# Side-chain replacements in an antibody Fv against ribonuclease VapC

The target is the bacterial ribonuclease VapC, whose residues carry no prefix: MILVDTSVWVEHLRHGLTRLDTLLQEGEVLIHPWVIGELACGQLRNRRDVLELLQGLPAAVVASDAEVLLLIERNQLMGRGIGYVDAHLLASARLSHCRLWSLDRRLAALAQEQGLADSAHPFQSGQPVDREADQE

The starting Fv, with heavy (H:) and light (L:) chains each numbered sequentially: VH: QVQLQESGPGLVKPSQTLSLTCTVSGYSIDDGHNWNWIRQHPGKGLEWIGYIEVDGYTYYNPSLKSRVTISRDTSKNQFSLKLSSVTAADTAVYYCARLDEYVSYWGQGTLVTVSS VL: DVVMTQSPLSLPVTLGQPASISCRSSQSVKSLFLGDRLEWFQQRPGQSPRLLIYGASDRASGVPDRFSGSGSGTDFTLKISRVEAEDVGVYYCYQSGQPPLTFGQGTKLEIK

Computed backbone of the complex, before any changes:
Amino acid sequence: MILVDTSVWVEHLRHGLTRLDTLLQEGEVLIHPWVIGELACGQLRNRRDVLELLQGLPAAVVASDAEVLLLIERNQLMGRGIGYVDAHLLASARLSHCRLWSLDRRLAALAQEQGLADSAHPFQSGQPVDREADQE
Amino acid sequence: QVQLQESGPGLVKPSQTLSLTCTVSGYSIDDGHNWNWIRQHPGKGLEWIGYIEVDGYTYYNPSLKSRVTISRDTSKNQFSLKLSSVTAADTAVYYCARLDEYVSYWGQGTLVTVSS
Amino acid sequence: DVVMTQSPLSLPVTLGQPASISCRSSQSVKSLFLGDRLEWFQQRPGQSPRLLIYGASDRASGVPDRFSGSGSGTDFTLKISRVEAEDVGVYYCYQSGQPPLTFGQGTKLEIK
């Protein structure tokens, strides 16, 4: 199971991502309510249908504010260039025992530091490593 | 504003590796979209070779998969095609392209001839 | 593989008359979140291809309104309401719904 961040959804909805299509077809995608909220604040093609489909996906465990604040302190997330939604996604990925996929370099780096990155090969210092997709 | 330009040898000997580079200006390949290689055999239609997604995942035409590698160099804003073990059947015009919605950007195309 | 079949492959048209090109896919090209992943490209003689229609029916930037696309699922149509001299070329349908991404055979449009 993979929790998919807003940045990945934006790329997919605008340009298409074969990797996300494959994960969706395999039932491997978790949605977060705050990701739905962020997408709803944007311009969505086929808005009603897209929002209904997102709400129909399996949801990640939502962390409490206290749990997120504890995560921030214990993992020293302050000053790392991420927002509160990003910290919620890290907490939810931990609670859901899943990986986190984000195109935001700072969030992706933090996910990798915490063993949450969804990759056959780790990202090099803020840059993805090119790789052939194994699923067809 | 966005421009794609193919570069590489126009003549390649059989059994060697065809190597092409697409230089992108007006957009960072690290910022989004899918980056394609497409070819067109003489007097024939278009054939998709493969593409690379924004975070480095590659997808290839199964008919070419054992021979093709697409890669990128984000520091030079370039992405590249390597096609190994070429034959005369690989003679074609090769295009790099961004084929996302709203507008497409194509290079001018480069003819690669595979001949002894 | 999704096979894209165009009809006709050769289309002679009198200047000012309508033209219609059919594209049929062997499987649905519909993506769950993205709708129909069907595009139409135009390739004028000696030029690179140009996007005309995306999402089966949406006109790309700078494309004249005499071009229109329709269809859903597996059956798609490109229409030109009045053919102009500059419309000479080869037209391709293209699907990006399932890898490998595939083109139709092309339809050569000519002024008779």

All structures and outcomes here come from comparing predicted complexes, not from measurement.

## Mutant 1

With G to P at position H:32 and N to L at H:34, predicted binding is weaker than for the starting design, which remains the reference. In CDR-H1, proline reaches E11 and L103 and makes a backbone hydrogen bond to H15. Leucine rests against H15 but cannot reproduce the asparagine's hydrogen bond to the G16 backbone. The pose shifts and neighbouring H:H33 loses its bond to E11, so the new packing may cost too much polar anchoring.

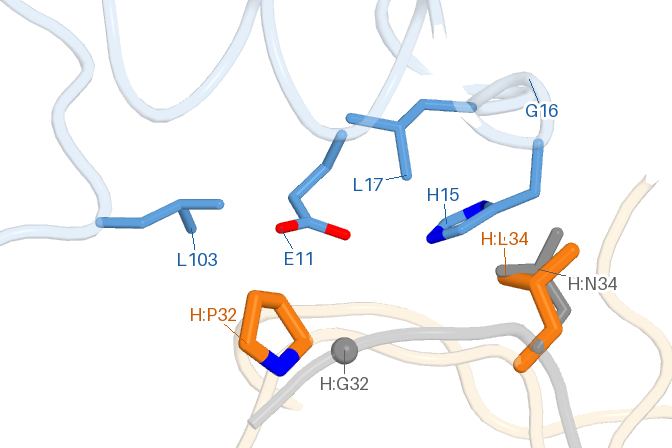
H:G32P and H:N34L near E11, H15, G16 and L103, with old side chains gray, new ones orange and target residues blue. These views use one predicted model apiece and draw its polar contacts as dashes; only those that persist from model to model count as bonds in the text.

## Mutant 2

Three replacements, N to S at H:34, L to S at L:32 and L to I at L:34, send computed binding down. The short heavy-chain serine no longer reaches G16. In CDR-L1, serine gives up the leucine's hydrophobic contact with L53, and isoleucine keeps H12 but loses L13. Thinner contact in both loops is a plausible cause.

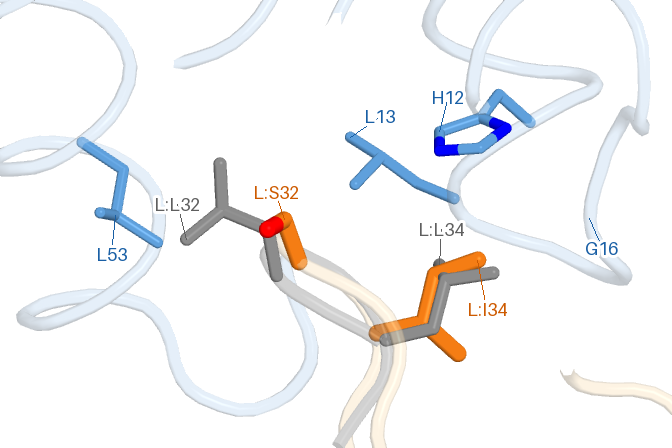
L:L32S and L:L34I beside H12, L13, G16 and L53.

## Mutant 3

This mutant combines L to S at L:32, L to V at L:34 and Y to G at L:54, and scores below the reference. Serine again leaves L53, valine retains L13 but not H12, and glycine removes a framework ring that only grazed R45. Smaller side chains probably cover the target's helices less well.

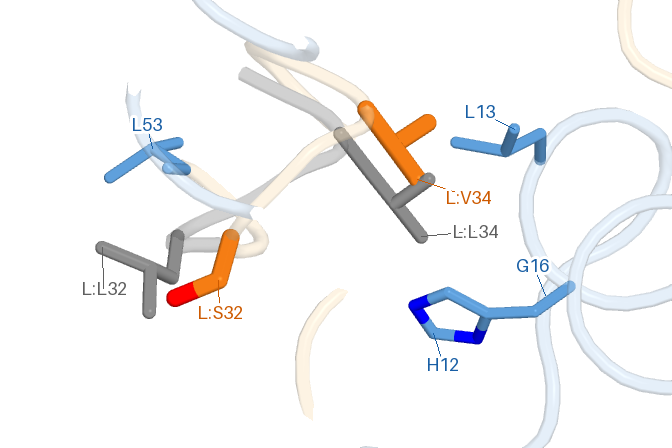
L:L32S and L:L34V with H12, L13, G16 and L53.

## Mutant 4

Predicted binding is weaker with N to K at H:34 and L to F at L:34. The long lysine only brushes H15, G16 and T18, losing the asparagine's hydrogen bond. Phenylalanine touches L13 and G16 instead of H12 and L13. As the pose moves, L:F33 loses W9, suggesting that extra bulk disturbs the neighbouring fit.

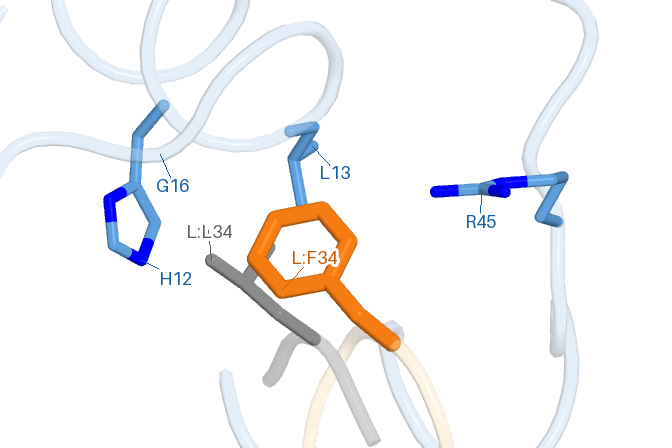
L:L34F among H12, L13, G16 and R45.

## Mutant 5

Replacing G with T at H:32, V with Y at H:54 and F with W at L:33 makes computed binding fall sharply. The model cannot place the mutant reliably, so its contacts are unknown. In the reference, H:V54 fits against E11 and L103, while L:F33 sits among the hydrophobic W9, L24, L53, L54 and L57. Larger rings could crowd either site.

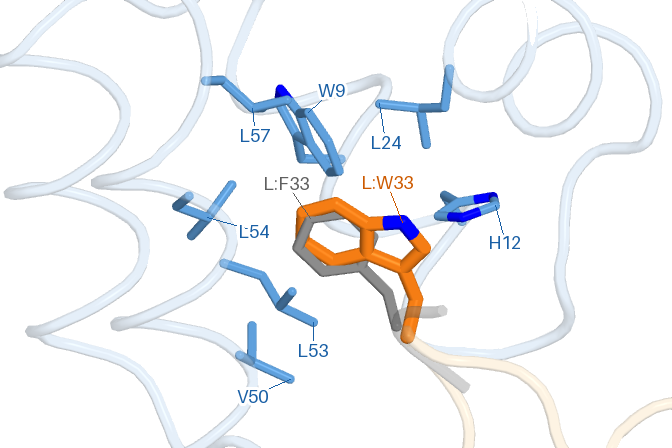
L:F33W with W9, H12, L24, V50, L53, L54 and L57.

## Mutant 6

The combination of D to E at H:30, D to P at H:55 and L to A at L:34 scores far below the reference. No dependable pose emerges. H:D30 has no stable contact to lose, but H:D55 hydrogen-bonds to W101 and touches L103. Proline removes that polar group and may distort CDR-H2, while alanine is probably too short to cover H12 and L13.

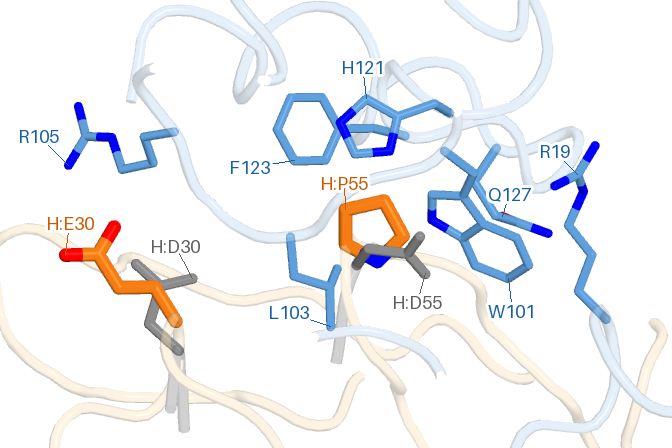
H:D30E and H:D55P with nearby target residues, including R19, W101, L103 and R105.

## Mutant 7

With L to M at L:32 and P to H at L:99, predicted binding is essentially unchanged, and the reference stays. Methionine trades L53 for L24, remaining on hydrophobic surface. Histidine in CDR-L3 keeps the proline's contact with T18 and adds R19. The shifted pose loses hydrogen bonds from H:N34 and H:Y51, so gains and losses may cancel.

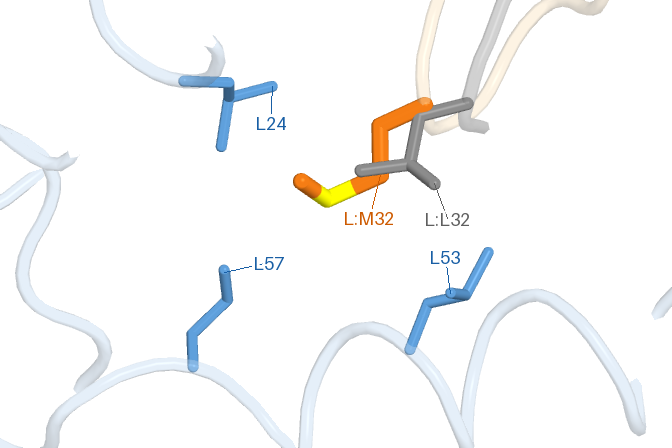
L:L32M near L24, L53 and L57.

## Mutant 8

Computed binding holds level after T to I at H:58 and G to L at L:97, and neither is kept. Threonine's hydrogen bonds to the backbone of R131 and A133 give way to isoleucine packing on E132. Leucine settles against D21, which glycine hardly reached. Either this contact compensates in the altered pose, or the bonds to the target's tail matter little.

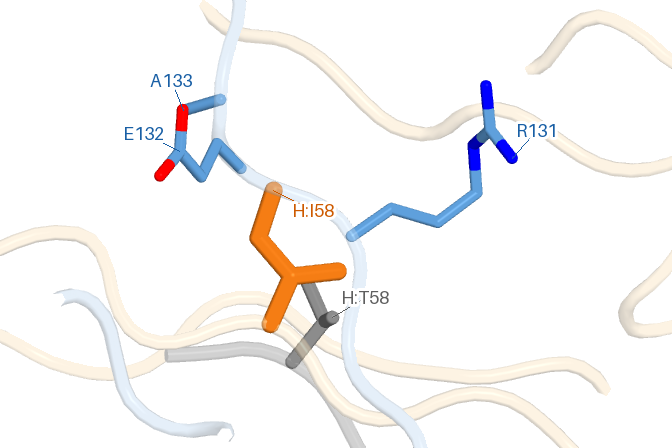
H:T58I alongside R131, E132 and A133.

## Mutant 9

The pair I to V at H:52 and L to I at L:34 scores about level with the reference and is not retained. Neither residue at H:52 makes lasting contact. Isoleucine at L:34 covers both H12 and L13 this time, as leucine does. That suggests mutant 2 suffers more from its serines than from its isoleucine.

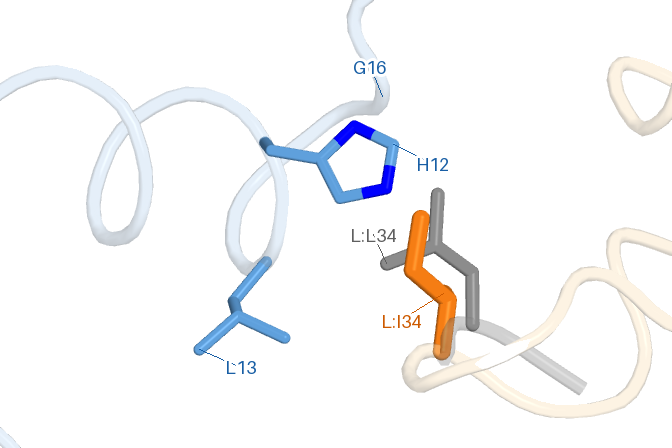
L:L34I next to H12, L13 and G16.

## Mutant 10

Y to W at L:54 and D to E at L:58 leave predicted binding much the same, so the reference stands. Tryptophan lies against R45, which tyrosine only skimmed. In CDR-L2, glutamate keeps the aspartate's charge but loses its salt bridge to R45. Ring packing may substitute for charge pairing at this arginine.

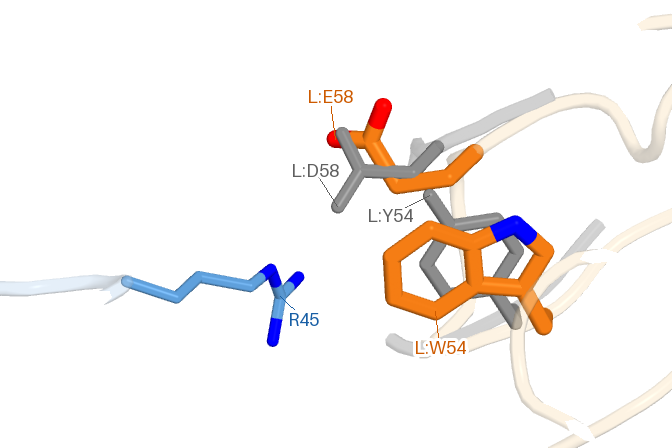
L:Y54W and L:D58E around R45.

## Mutant 11

Predicted binding is much weaker with E to S at H:53, Y to D at H:57 and F to L at L:33. The placement is too uncertain to read contacts. In the reference, H:E53 packs against L17 and T18 and bonds to the T18 backbone, H:Y57 packs and hydrogen-bonds with R19 and R131, and L:F33 occupies the hydrophobic patch. Shrinking all three may remove too much support at once.

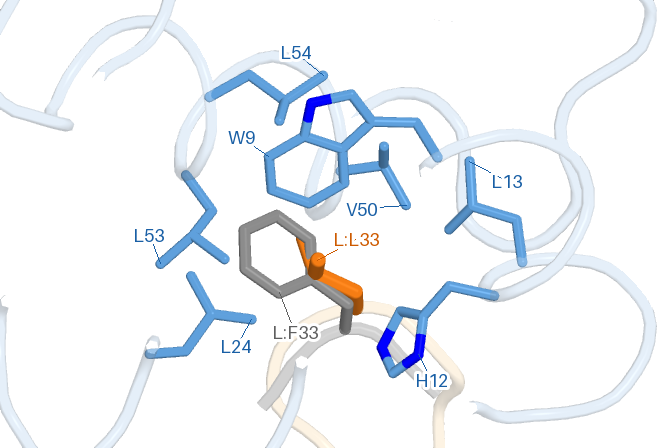
L:F33L with W9, H12, L13, L24, V50, L53 and L54.

## Mutant 12

E to F at H:53 together with G to Y at H:56 brings computed binding down. Phenylalanine leaves L17 and T18 for E11, H15 and L103. Tyrosine contacts F123, and the glycine's backbone bond to R131 disappears. H:V54 loses its packing and H:D55 its bond to W101, so the two rings appear to displace CDR-H2.

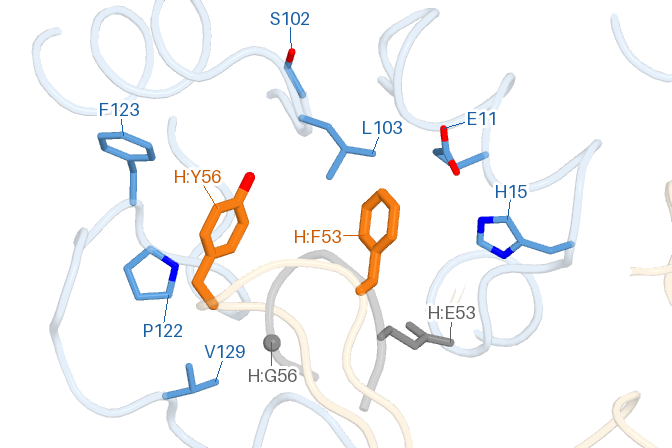
H:E53F and H:G56Y near E11, H15, L103 and F123.

## Mutant 13

With H to G at H:33 and E to L at H:101, predicted binding is stronger, and this mutant becomes the reference. Glycine gives up the histidine's contacts with H15 but preserves the backbone bond to E11. In CDR-H3, leucine exchanges a salt bridge with R45 for packing along R14, H15 and G16. In the shifted pose, H:D100 hydrogen-bonds to H15 and H:Y102 rests on R45. Removing the histidine may let CDR-H3 close around H15, though the two replacements are not tested separately.

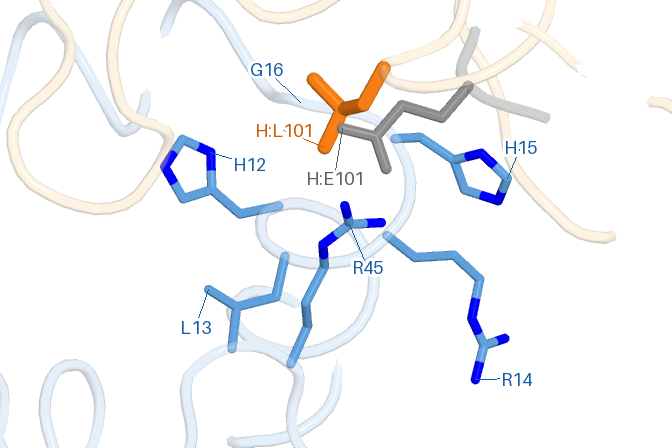
H:E101L with R14, H15, G16 and R45.

## Mutant 14

E to Q at H:53 and Y to E at H:102 produce no clear change in computed binding and are not carried forward. Glutamine keeps L17 and the T18 backbone bond, adding hydrogen bonds to the G16 backbone and the T18 side chain. Glutamate turns packing on R45 into a salt bridge. The pose shifts and H:N34 loses its bond to G16, perhaps offsetting the gains.

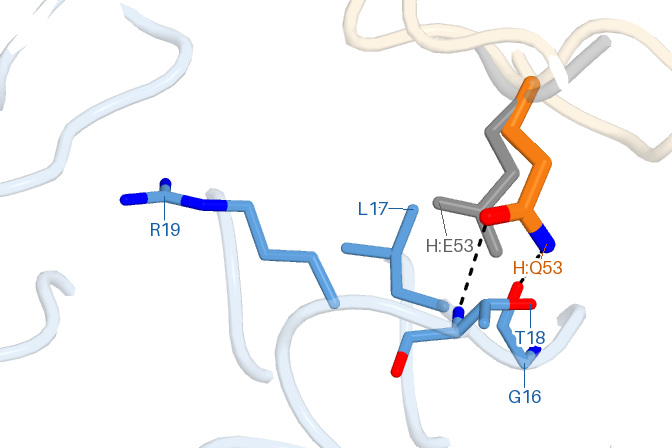
H:E53Q beside G16, L17, T18 and R19.

## Mutant 15

Carrying Y to G at H:59, S to A at H:104 and G to F at L:97, this mutant scores above the reference and replaces it. Glycine abandons the tyrosine's packing on T18 and R19 and its bond to the R19 backbone. H:104 stays out of contact, while phenylalanine spreads across D21 and Q25, where glycine scarcely touched Q25. The pose adjusts, giving H:E53 a salt bridge with R19 and H:L101 a backbone bond with H15. The added ring and the room opened near R19 may both help, but neither is isolated.

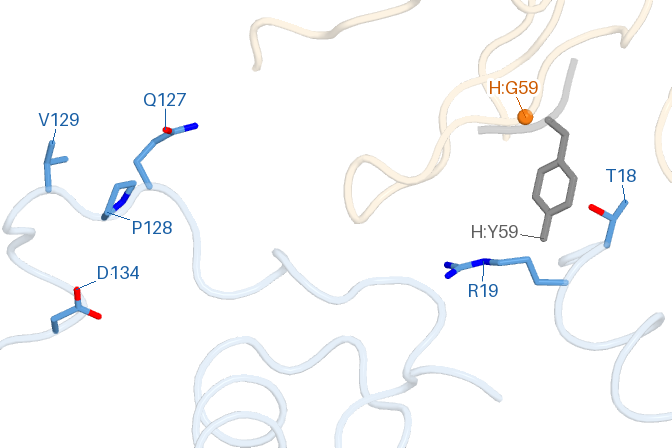
H:Y59G with nearby target residues, including T18 and R19.

## The resulting design

Mutant 15 is the best overall, with a confidently modelled interface and much stronger predicted binding than the starting design. It carries H:H33G, H:Y59G, H:E101L, H:S104A and L:G97F.

Its sequence: VH: QVQLQESGPGLVKPSQTLSLTCTVSGYSIDDGGNWNWIRQHPGKGLEWIGYIEVDGYTGYNPSLKSRVTISRDTSKNQFSLKLSSVTAADTAVYYCARLDLYVAYWGQGTLVTVSS VL: DVVMTQSPLSLPVTLGQPASISCRSSQSVKSLFLGDRLEWFQQRPGQSPRLLIYGASDRASGVPDRFSGSGSGTDFTLKISRVEAEDVGVYYCYQSFQPPLTFGQGTKLEIK

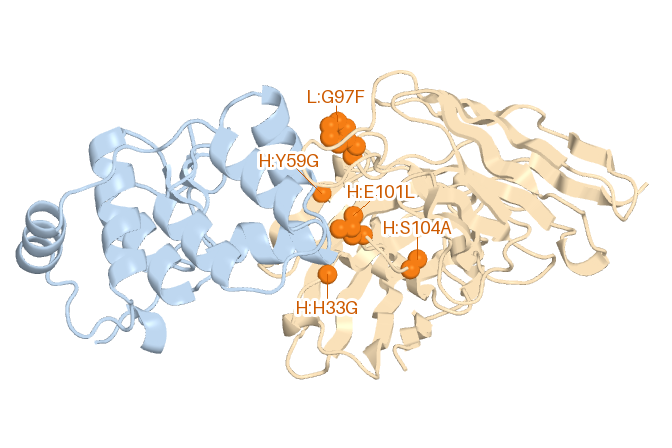
The final complex, with the target pale blue, the binder pale orange and side chains that differ from the start as orange spheres.

## What the predictions favor against VapC

On the helical face, the predictions favor hydrophobic CDR-L1 side chains of matching size: phenylalanine at L:33 among W9, L24, L53, L54 and L57, leucine or methionine at L:32, and leucine or isoleucine at L:34 over H12 and L13. Phenylalanine at L:97 extends the coverage to D21 and Q25.

Around R14 to R19, they favor close packing combined with polar partners. Glycine at H:33 and leucine at H:101 work as a pair, while H:N34, H:R98 and H:D100 hydrogen-bond to H15 or G16, and H:Y51 to T18. R19 is met by acids at H:53 and H:55 and tyrosine at H:57, with glycine at H:59, and the compact H:V54 rests on L103. R45 seems to accept either a ring or an acid, and the initial contacts with the tail from D130 to A133 appear dispensable.

The predictions argue against replacing H:N34 or L:F33, shrinking the CDR-L1 leucines, and adding large rings or proline at H:53 to H:56. Each warning comes from combined replacements, so the individual costs remain uncertain.